The target was NACHT, LRR and PYD domains-containing protein 14-like, from Oreochromis aureus.

Target sequence (possibly a single domain): MRLLDVGYNKNLQDSGVKHLCGFLESPGCGLETLRLKDCGLSKISCDYLAAALKSNPSHLRDVDLWDNNLTYPDVKQLSDLQQSPDYRLETLGWG

Starting nanobody binder, numbered sequentially: QVQLQESGGGLVQAGGSLRLSCAASGSSISSYSMGWYRQAPGKEREFVATILRGGRTFYADSVKGRFTISRDNAKNTVYLQMNSLKPEDTAVYYCAVVLGFYKGRGAFGGYWGQGTQVTVSS

The predicted pose of the binder on its target:
């Protein structure tokens, strides 16, 4: 099982997520669970994460973005990937 | 676009059982996480059960041990087996695609079916 939990890191913000996405796009990345609860994120981070999954679709199963004041329109791209047979994403949390 | 049609509702005595079905058309549900919800008169629609695309299941506390969600991807159908029914289970039951999990509300649904009435008499 591969898990990264950097929750409650308000200094991470969208720029930190952008750097994290470089890691997620790596062909050797086997991360299955990503927890980013309360990290100062916006829709910009959701878009970065969606782009990363499109570049490397075969690893993430669970993504937790709780306590970042996100709404469904903010996460809609990620939610669409959750419904696509091309991706492994099973759970997406926000709110 | 997926369309969902619930069936199997009806009138049943307390302690009885019903099996609800949710037939999907327009798209295969094999890549979707699916859920059951219910709405009693005068109340907000509430989460009942979820089955993830990978097979994991989750239940509302009020139905754990009594209700079982399952799916048959070959038939493009989701089921809710309801046992040990109580009058408080009386509601219109809806099937939906699970779009994610919203804090404080559980599974967040979309592409709603039209619903099927379940009435449990005492």
């Amino acid at each position: 099982m591969r898990l990264l939990d950097v929750g409650y890191n308000k200094n991470l913000q969208d720029s930190g997520v952008k750097h994290l996405c470089g890691f997620l796009e790596s062909p050797g990345c086997g991360l299955e669970t990503l927890r980013l609860k309360d990290c100062g994120l916006s829709k910009i981070s959701c878009d970065y994460l969606a782009a990363a999954l499109k570049s490397n679709p075969s690893h993430l199963r669970d993504v937790d973005l709780w306590d970042n004041n996100l709404t469904y329109p903010d996460v809609k791209q990620l939610s669409d990937l959750q419904q696509s047979p091309d991706y492994r994403l099973e759970t997406l949390g926000w709110g | 676009q997926v369309q969902l049609q619930e069936s199997g509702g009806g009138l049943v005595q307390a302690g009885g059982s019903l099996r609800l079905s949710c037939a999907a058309s327009g798209s295969s549900i094999s890549s979707y996480s699916m859920g059951w919800y219910r709405q009693a008169p005068g109340k907000e629609r509430e989460f009942v059960a979820t089955i993830l695309r990978g097979g994991r299941t989750f239940y509302a506390d009020s139905v754990k041990g009594r209700f079982t969600i399952s799916r048959d991807n070959a038939k493009n159908t989701v089921y809710l087996q309801m046992n040990s029914l109580k009058p408080e289970d009386t509601a219109v039951y809806y099937c939906a695609v699970v779009l994610g999990f919203y804090k404080g509300r559980g599974a967040f649904g979309g592409y709603w079916g039209q619903g099927t009435q379940v009435t449990v008499s005492s």

All structures and binding changes described here were computed predictions, not experimental observations.

## Variant 1: position 33

The binder's CDR1 serine 33, which grazed target Glu90, was changed to asparagine. Following this mutation, the complex was predicted to be less stable. Asn33 hydrogen-bonded to the Glu90 backbone, but binder Val97 and Lys103 lost packing, which may have outweighed the gain. Serine was kept.

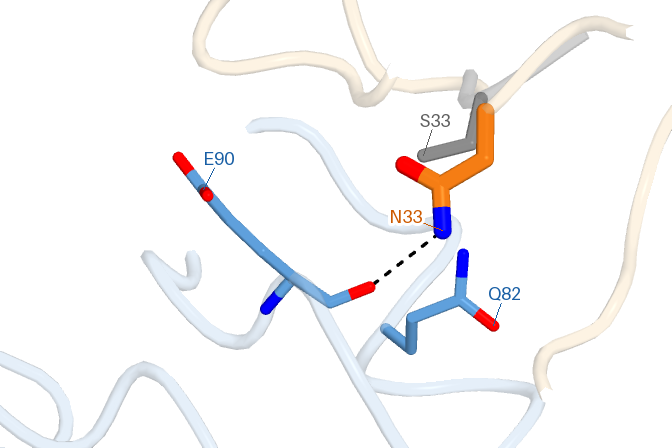
Serine 33 to asparagine near Gln82 and Glu90, with the old side chain gray, the new orange and target residues blue. Each close-up shows one of several predicted models, with close polar atoms joined by dashes; a bond that most other predictions lack is treated as absent in the text.

## Variant 2: position 53

Arginine 53, in CDR2, was changed to leucine. The arginine had hydrogen-bonded to the target backbone at Gln82, Ser84 and Tyr87 and packed against Glu90. With leucine, the predicted hold loosened sharply. No reliable pose emerged, probably because a hydrocarbon side chain cannot donate hydrogen bonds to backbone carbonyls.

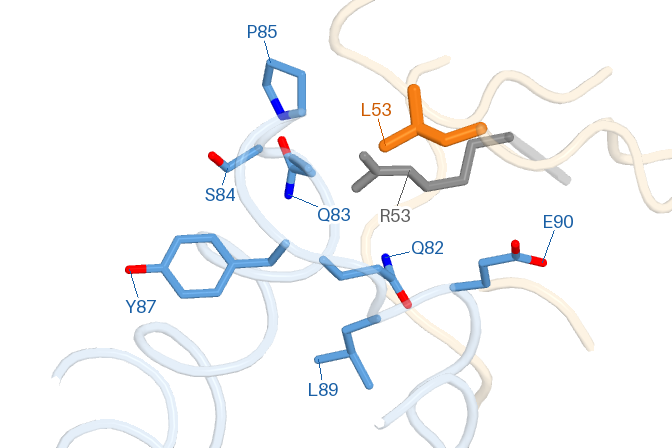
Arginine 53 to leucine near target Gln82, Ser84, Tyr87 and Glu90.

## Variant 3: position 102

Tyrosine 102, a CDR3 residue lying against target Trp94 and Gly95, was changed to alanine. Set against the running best, this variant was predicted to bind better, and it took over. Ala102 still touched Trp94, while binder Phe101 gained contact with target Trp66. Removing the ring may have let the loop settle differently.

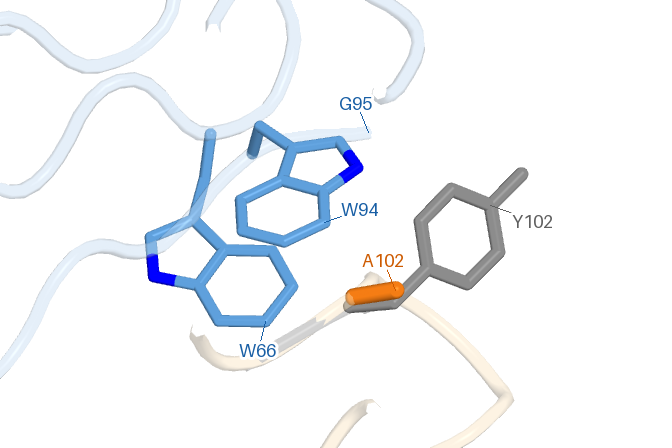
Tyrosine 102 to alanine near target Trp66, Trp94 and Gly95.

## Variant 4: position 100

Glycine 100, in CDR3, brushed target Gln82, Leu92 and Trp94 and was changed to glutamate. For predicted binding, the mutation was highly detrimental. The binder could not be placed with confidence, suggesting little room for a charged side chain there.

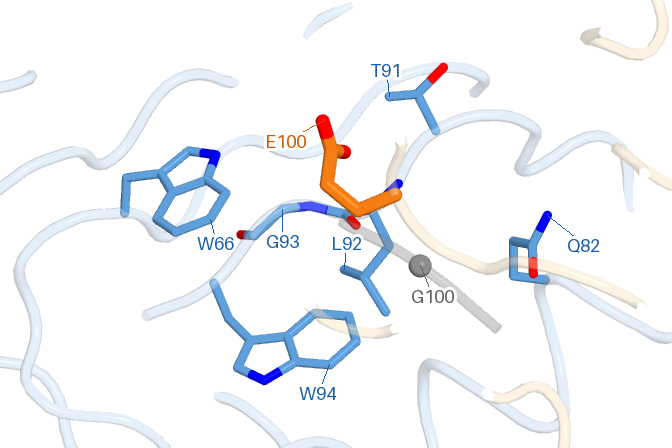
Glycine 100 to glutamate near target Gln82, Leu92 and Trp94.

## Variant 5: positions 101 and 102

Two CDR3 mutations came together: phenylalanine 101 to tryptophan and alanine 102 to aspartate. Phe101 had packed against target Trp66 and Thr91 and paired backbone to backbone with Leu92 and Trp94, while Ala102 touched Trp94. Following these mutations, the modelled complex was more stable, and both were carried forward.

The new residues kept these contacts except that with Trp66. Binder Lys103 regained packing against target Asp67, although it also approached the like-charged Lys37. The contacts did not clearly explain the gain, and neither mutation could be credited alone.

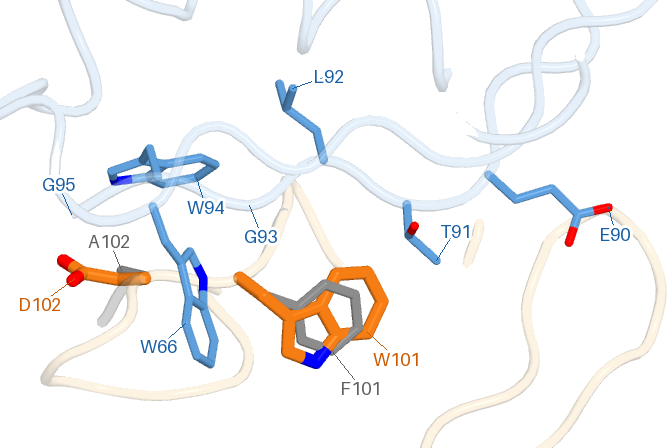
Phenylalanine 101 to tryptophan and alanine 102 to aspartate near target Trp66, Thr91 and Trp94.

## Variant 6: position 99

Leucine 99, in CDR3, was changed to methionine. It had packed against target Tyr72, with its backbone hydrogen-bonded to Ser79 and Gln82. With methionine, the computed hold loosened greatly. The hydrogen bonds survived but the Tyr72 contact disappeared, so leucine's branched shape probably suited this helical surface better.

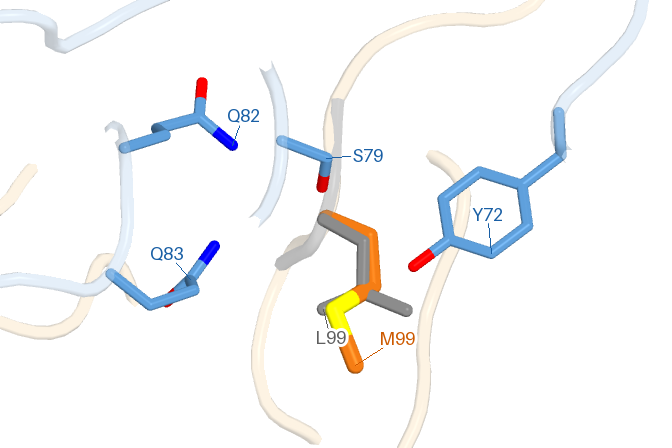
Leucine 99 to methionine near target Tyr72, Ser79 and Gln82.

## Variant 7: positions 53 and 97

This variant combined arginine 53 to asparagine with valine 97 to leucine. In the running best, Arg53 bonded to the target backbone at Leu81, Gln82, Ser84 and Tyr87, and CDR3's Val97 rested on Gln83. Set against that design, its predicted binding was far inferior, with no dependable pose. Asparagine may have been too short to replace arginine, although the two mutations' effects could not be separated.

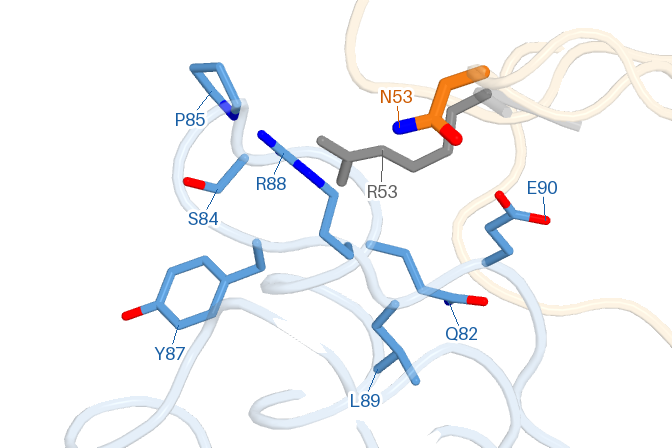
Arginine 53 to asparagine, laid onto the earlier pose, near target Gln82, Ser84 and Tyr87.

## Variant 8: position 101

Tryptophan 101, which packed against target Thr91 and paired with the Leu92 and Trp94 backbone, was changed to asparagine. For computed binding, this was severely detrimental, and the pose became uncertain. Although asparagine could make the same backbone bonds, an aromatic ring may have been needed to hold them in place.

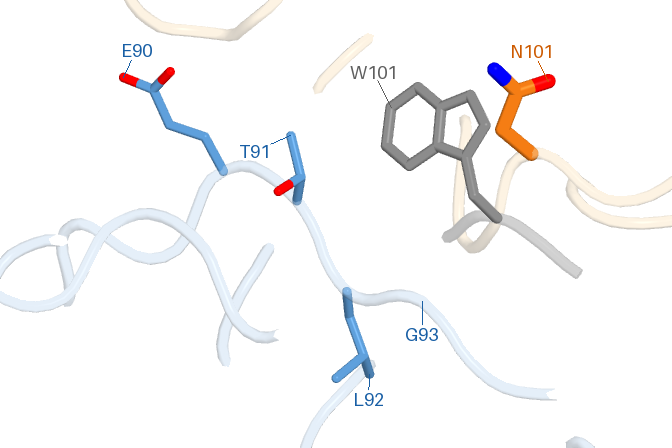
Tryptophan 101 to asparagine, laid onto the earlier pose, near target Thr91 and Leu92.

## Variant 9: positions 31 and 100

The mutations were serine 31 to arginine and glycine 100 to asparagine. CDR1's Ser31 had hydrogen-bonded to the target's Gln83 backbone and touched Pro85, while Gly100 made only glancing contacts. Following the pair, the predicted complex was much less stable.

Arg31 merely skimmed the target. Asn100 bonded to the target's Trp94 backbone, but binder Leu99 lost its contacts with Tyr72 and Ser79. The new bond may have come at the cost of displacing CDR3, though either mutation could have contributed.

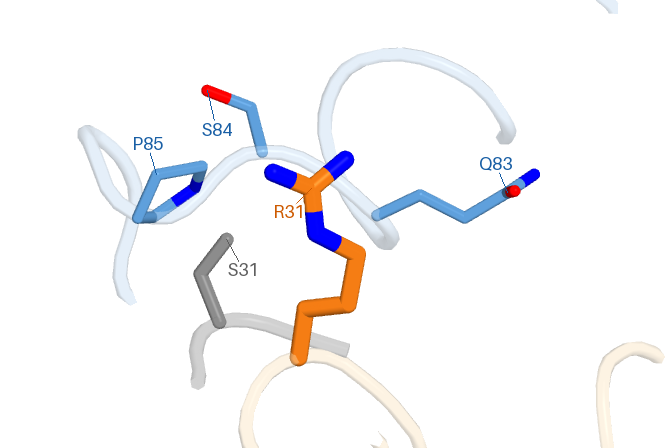
Serine 31 to arginine near target Gln83, Ser84 and Pro85.

## Variant 10: position 103

Lysine 103, in CDR3, was changed to serine. The lysine had formed a salt bridge with target Asp67, packed against Trp66 and Gly95, and paired with the Trp94 backbone. With serine, the modelled hold loosened drastically and no trustworthy pose remained. Lysine's charge and reach probably mattered more than any repulsion from target Lys37.

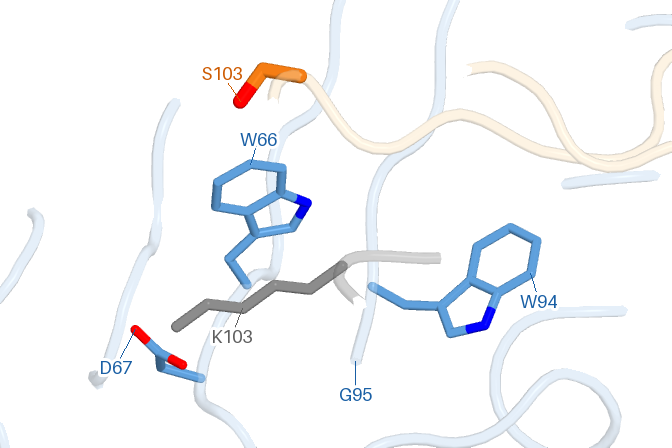
Lysine 103 to serine, laid onto the earlier pose, near target Trp66, Asp67 and Trp94.

## Variant 11: position 102

Aspartate 102, resting on target Trp94, was changed to glycine. Compared with the running best, predicted binding was far inferior, and the placement was unreliable. Since alanine had been tolerated, added loop flexibility or lost packing seemed likelier causes than the missing charge.

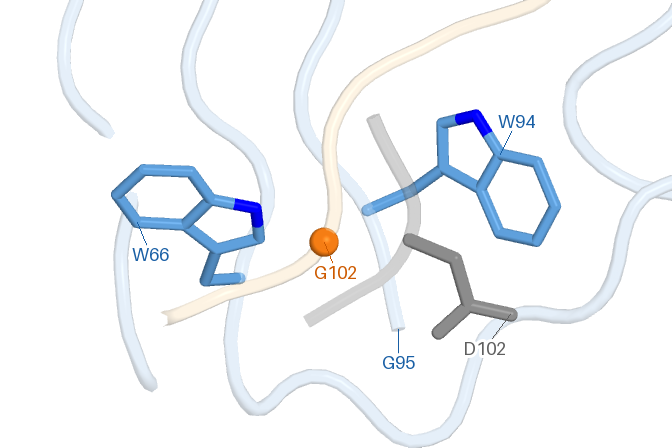
Aspartate 102 to glycine near target Trp66, Trp94 and Gly95.

## Variant 12: position 31

Serine 31, bonded to the target's Gln83 backbone and touching Pro85, was changed to isoleucine. As far as predicted binding went, this was detrimental. Ile31 retained the Pro85 contact but lost the hydrogen bond, as arginine had, suggesting that a small hydroxyl side chain fitted best.

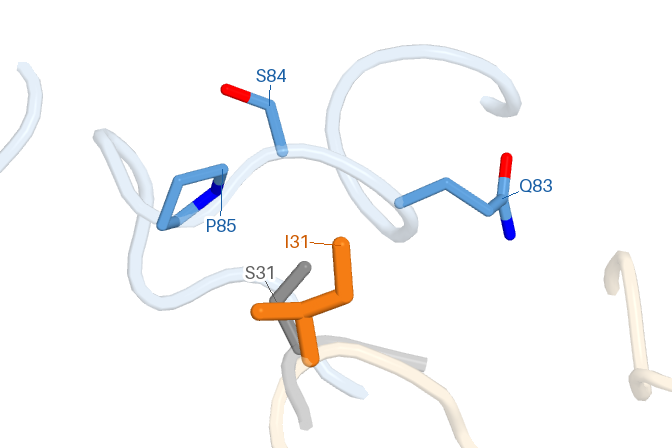
Serine 31 to isoleucine near target Gln83 and Pro85.

## Variant 13: positions 100 and 102

Here glycine 100 to phenylalanine accompanied aspartate 102 to valine. Gly100 had lain lightly along target Leu92 and Trp94, and Asp102 against Trp94. Following these mutations, the computed complex was far less stable and lacked a credible pose. Crowding at position 100 would fit the earlier replacements there, but valine's share remained unknown.

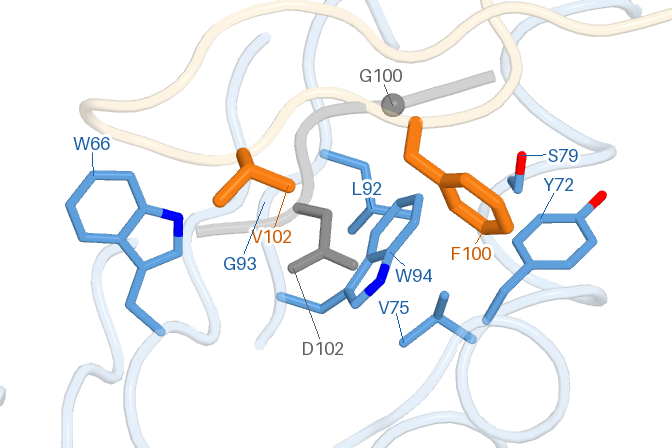
Glycine 100 to phenylalanine and aspartate 102 to valine, laid onto the earlier pose, near target Trp66, Tyr72 and Trp94.

## Variant 14: position 33

Serine 33 to asparagine was tried again, now alongside Trp101 and Asp102. The serine still only grazed target Glu90. With asparagine, the predicted hold tightened, and this variant became the running best.

Asn33 hydrogen-bonded to target Gln82 as well as the Glu90 backbone. Binder Leu52 lost its packing against Thr91, but Val97 and Lys103 kept theirs, unlike in the first variant. The amide's value apparently depended on the accompanying CDR3.

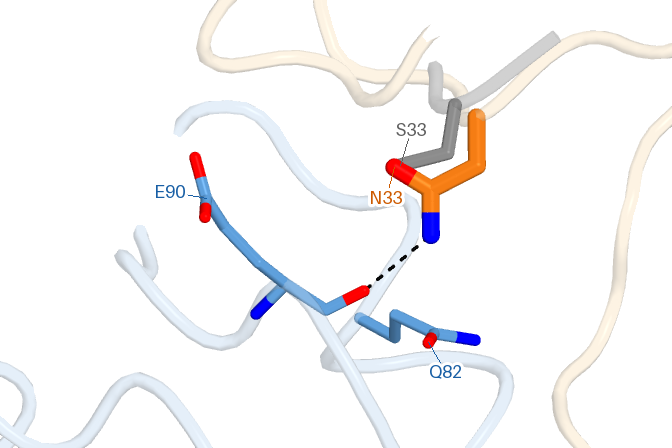
Serine 33 to asparagine near target Gln82 and Glu90.

## Variant 15: positions 32 and 53

Tyrosine 32 to threonine was paired with arginine 53 to lysine. CDR1's Tyr32 had packed against target Gln83, and Arg53 had bonded to the Gln82, Ser84 and Tyr87 backbone. Set against the running best, the variant's predicted binding was inferior. Both replacements preserved those contacts, and Lys53 added a bond to the target's Leu89 backbone, so the contacts left the decline unexplained.

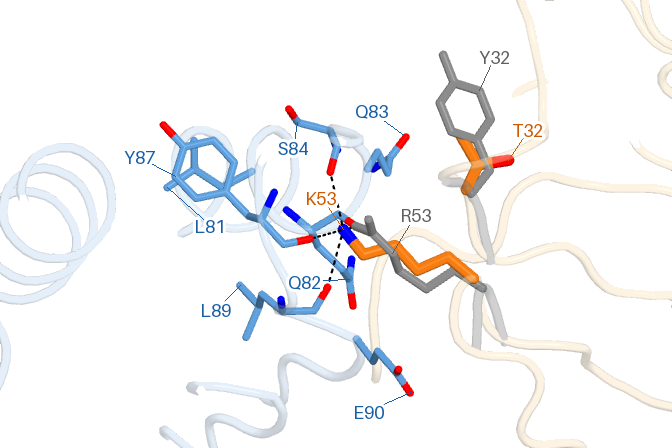
Tyrosine 32 to threonine and arginine 53 to lysine near target Gln82, Gln83, Ser84 and Tyr87.

## Variant 16: position 52

Leucine 52, in CDR2 and by now only skirting target Glu90 and Thr91, was changed to arginine. For modelled binding, this was strongly detrimental. Arg52 formed no salt bridge with Glu90, and binder Trp101 lost its packing against Thr91, perhaps disturbed by the longer side chain.

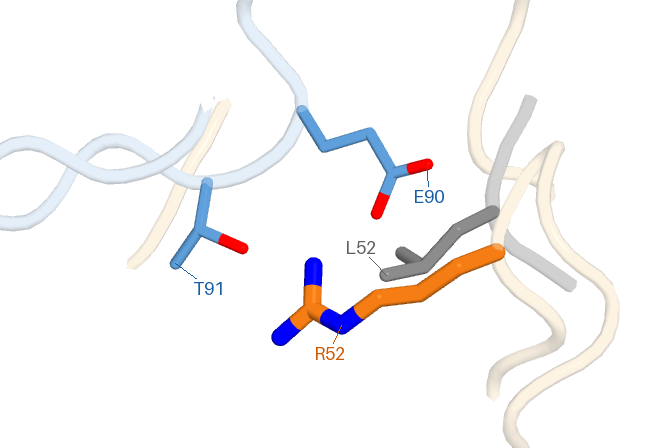
Leucine 52 to arginine near target Glu90 and Thr91.

## Variant 17: position 54

Glycine 54, in CDR2, whose backbone hydrogen-bonded to target Glu90, was changed to lysine. Following this mutation, the complex was predicted to be much less stable. Lys54 kept the bond and packed against Glu90, but binder Arg53 lost its own packing there and Asn33 lost its bond to Gln82. The added side chain may have pushed its neighbours out of position.

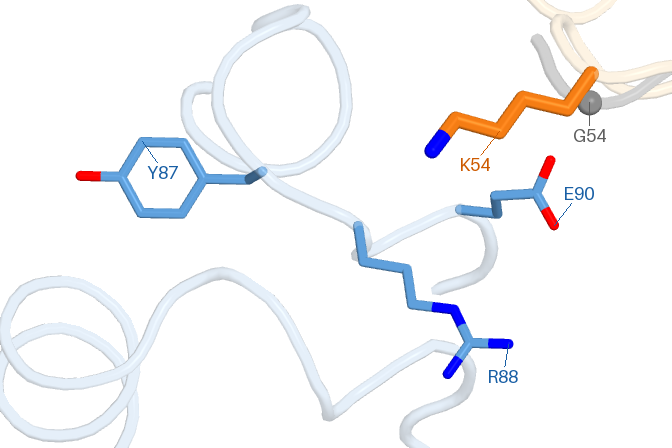
Glycine 54 to lysine near target Tyr87, Arg88 and Glu90.

## Variant 18: position 53

Arginine 53, still bonded to the target backbone at Gln82, Ser84 and Tyr87, was changed to phenylalanine. With this mutation, the predicted hold loosened markedly, leaving no convincing pose. Of the replacements tried here, only lysine had preserved one, pointing to a need for a long, positively charged hydrogen-bond donor.

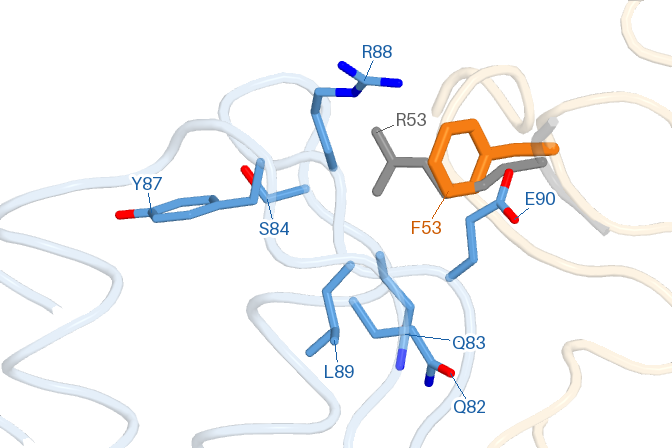
Arginine 53 to phenylalanine, laid onto the earlier pose, near target Gln82, Ser84 and Tyr87.

## The resulting design and its target

The best design overall was variant 14, carrying serine 33 to asparagine, phenylalanine 101 to tryptophan and tyrosine 102 to aspartate. It had a confidently modelled interface and was predicted to bind far better than the starting nanobody.

Final sequence: QVQLQESGGGLVQAGGSLRLSCAASGSSISSYNMGWYRQAPGKEREFVATILRGGRTFYADSVKGRFTISRDNAKNTVYLQMNSLKPEDTAVYYCAVVLGWDKGRGAFGGYWGQGTQVTVSS

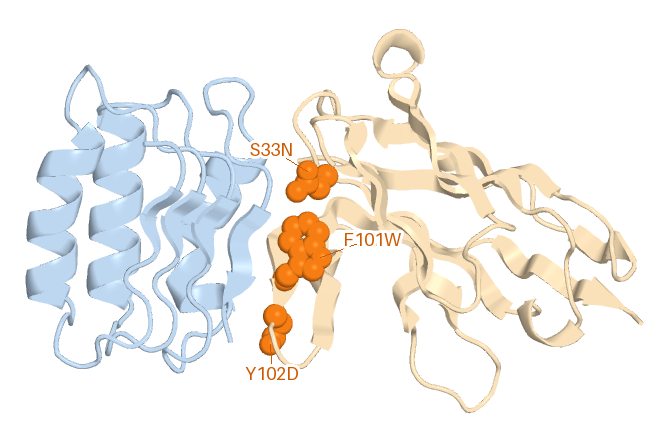
The final complex, with the target pale blue, the binder pale orange and the mutated side chains as orange spheres.

The predictions favored a binder that satisfied the target's exposed backbone in two places. At Gln82, Ser84 and Tyr87, this called for a long cationic donor, binder Arg53. Along the strand from Thr91 to Trp94, it called for backbone pairing with CDR3, supported by an aromatic residue at binder position 101 and by Lys103 reaching target Asp67.

Around these anchors, the predictions favored binder Leu99 against target Tyr72, Ser31 beside Gln83, and aspartate or alanine at 102 against Trp94. Asn33 helped only with the later CDR3. Binder Arg56, bridging target Asp62 and Glu90, and Phe108, against Tyr72 and Trp94, were never varied.

The changes to avoid were hydrophobic or short residues at binder position 53, small polar residues at 101 or 103, glycine at 102, and larger side chains in place of Gly54 or Gly100. Positive residues added at 52 or 54 were also disfavored, despite the nearby acidic Glu90 of the target.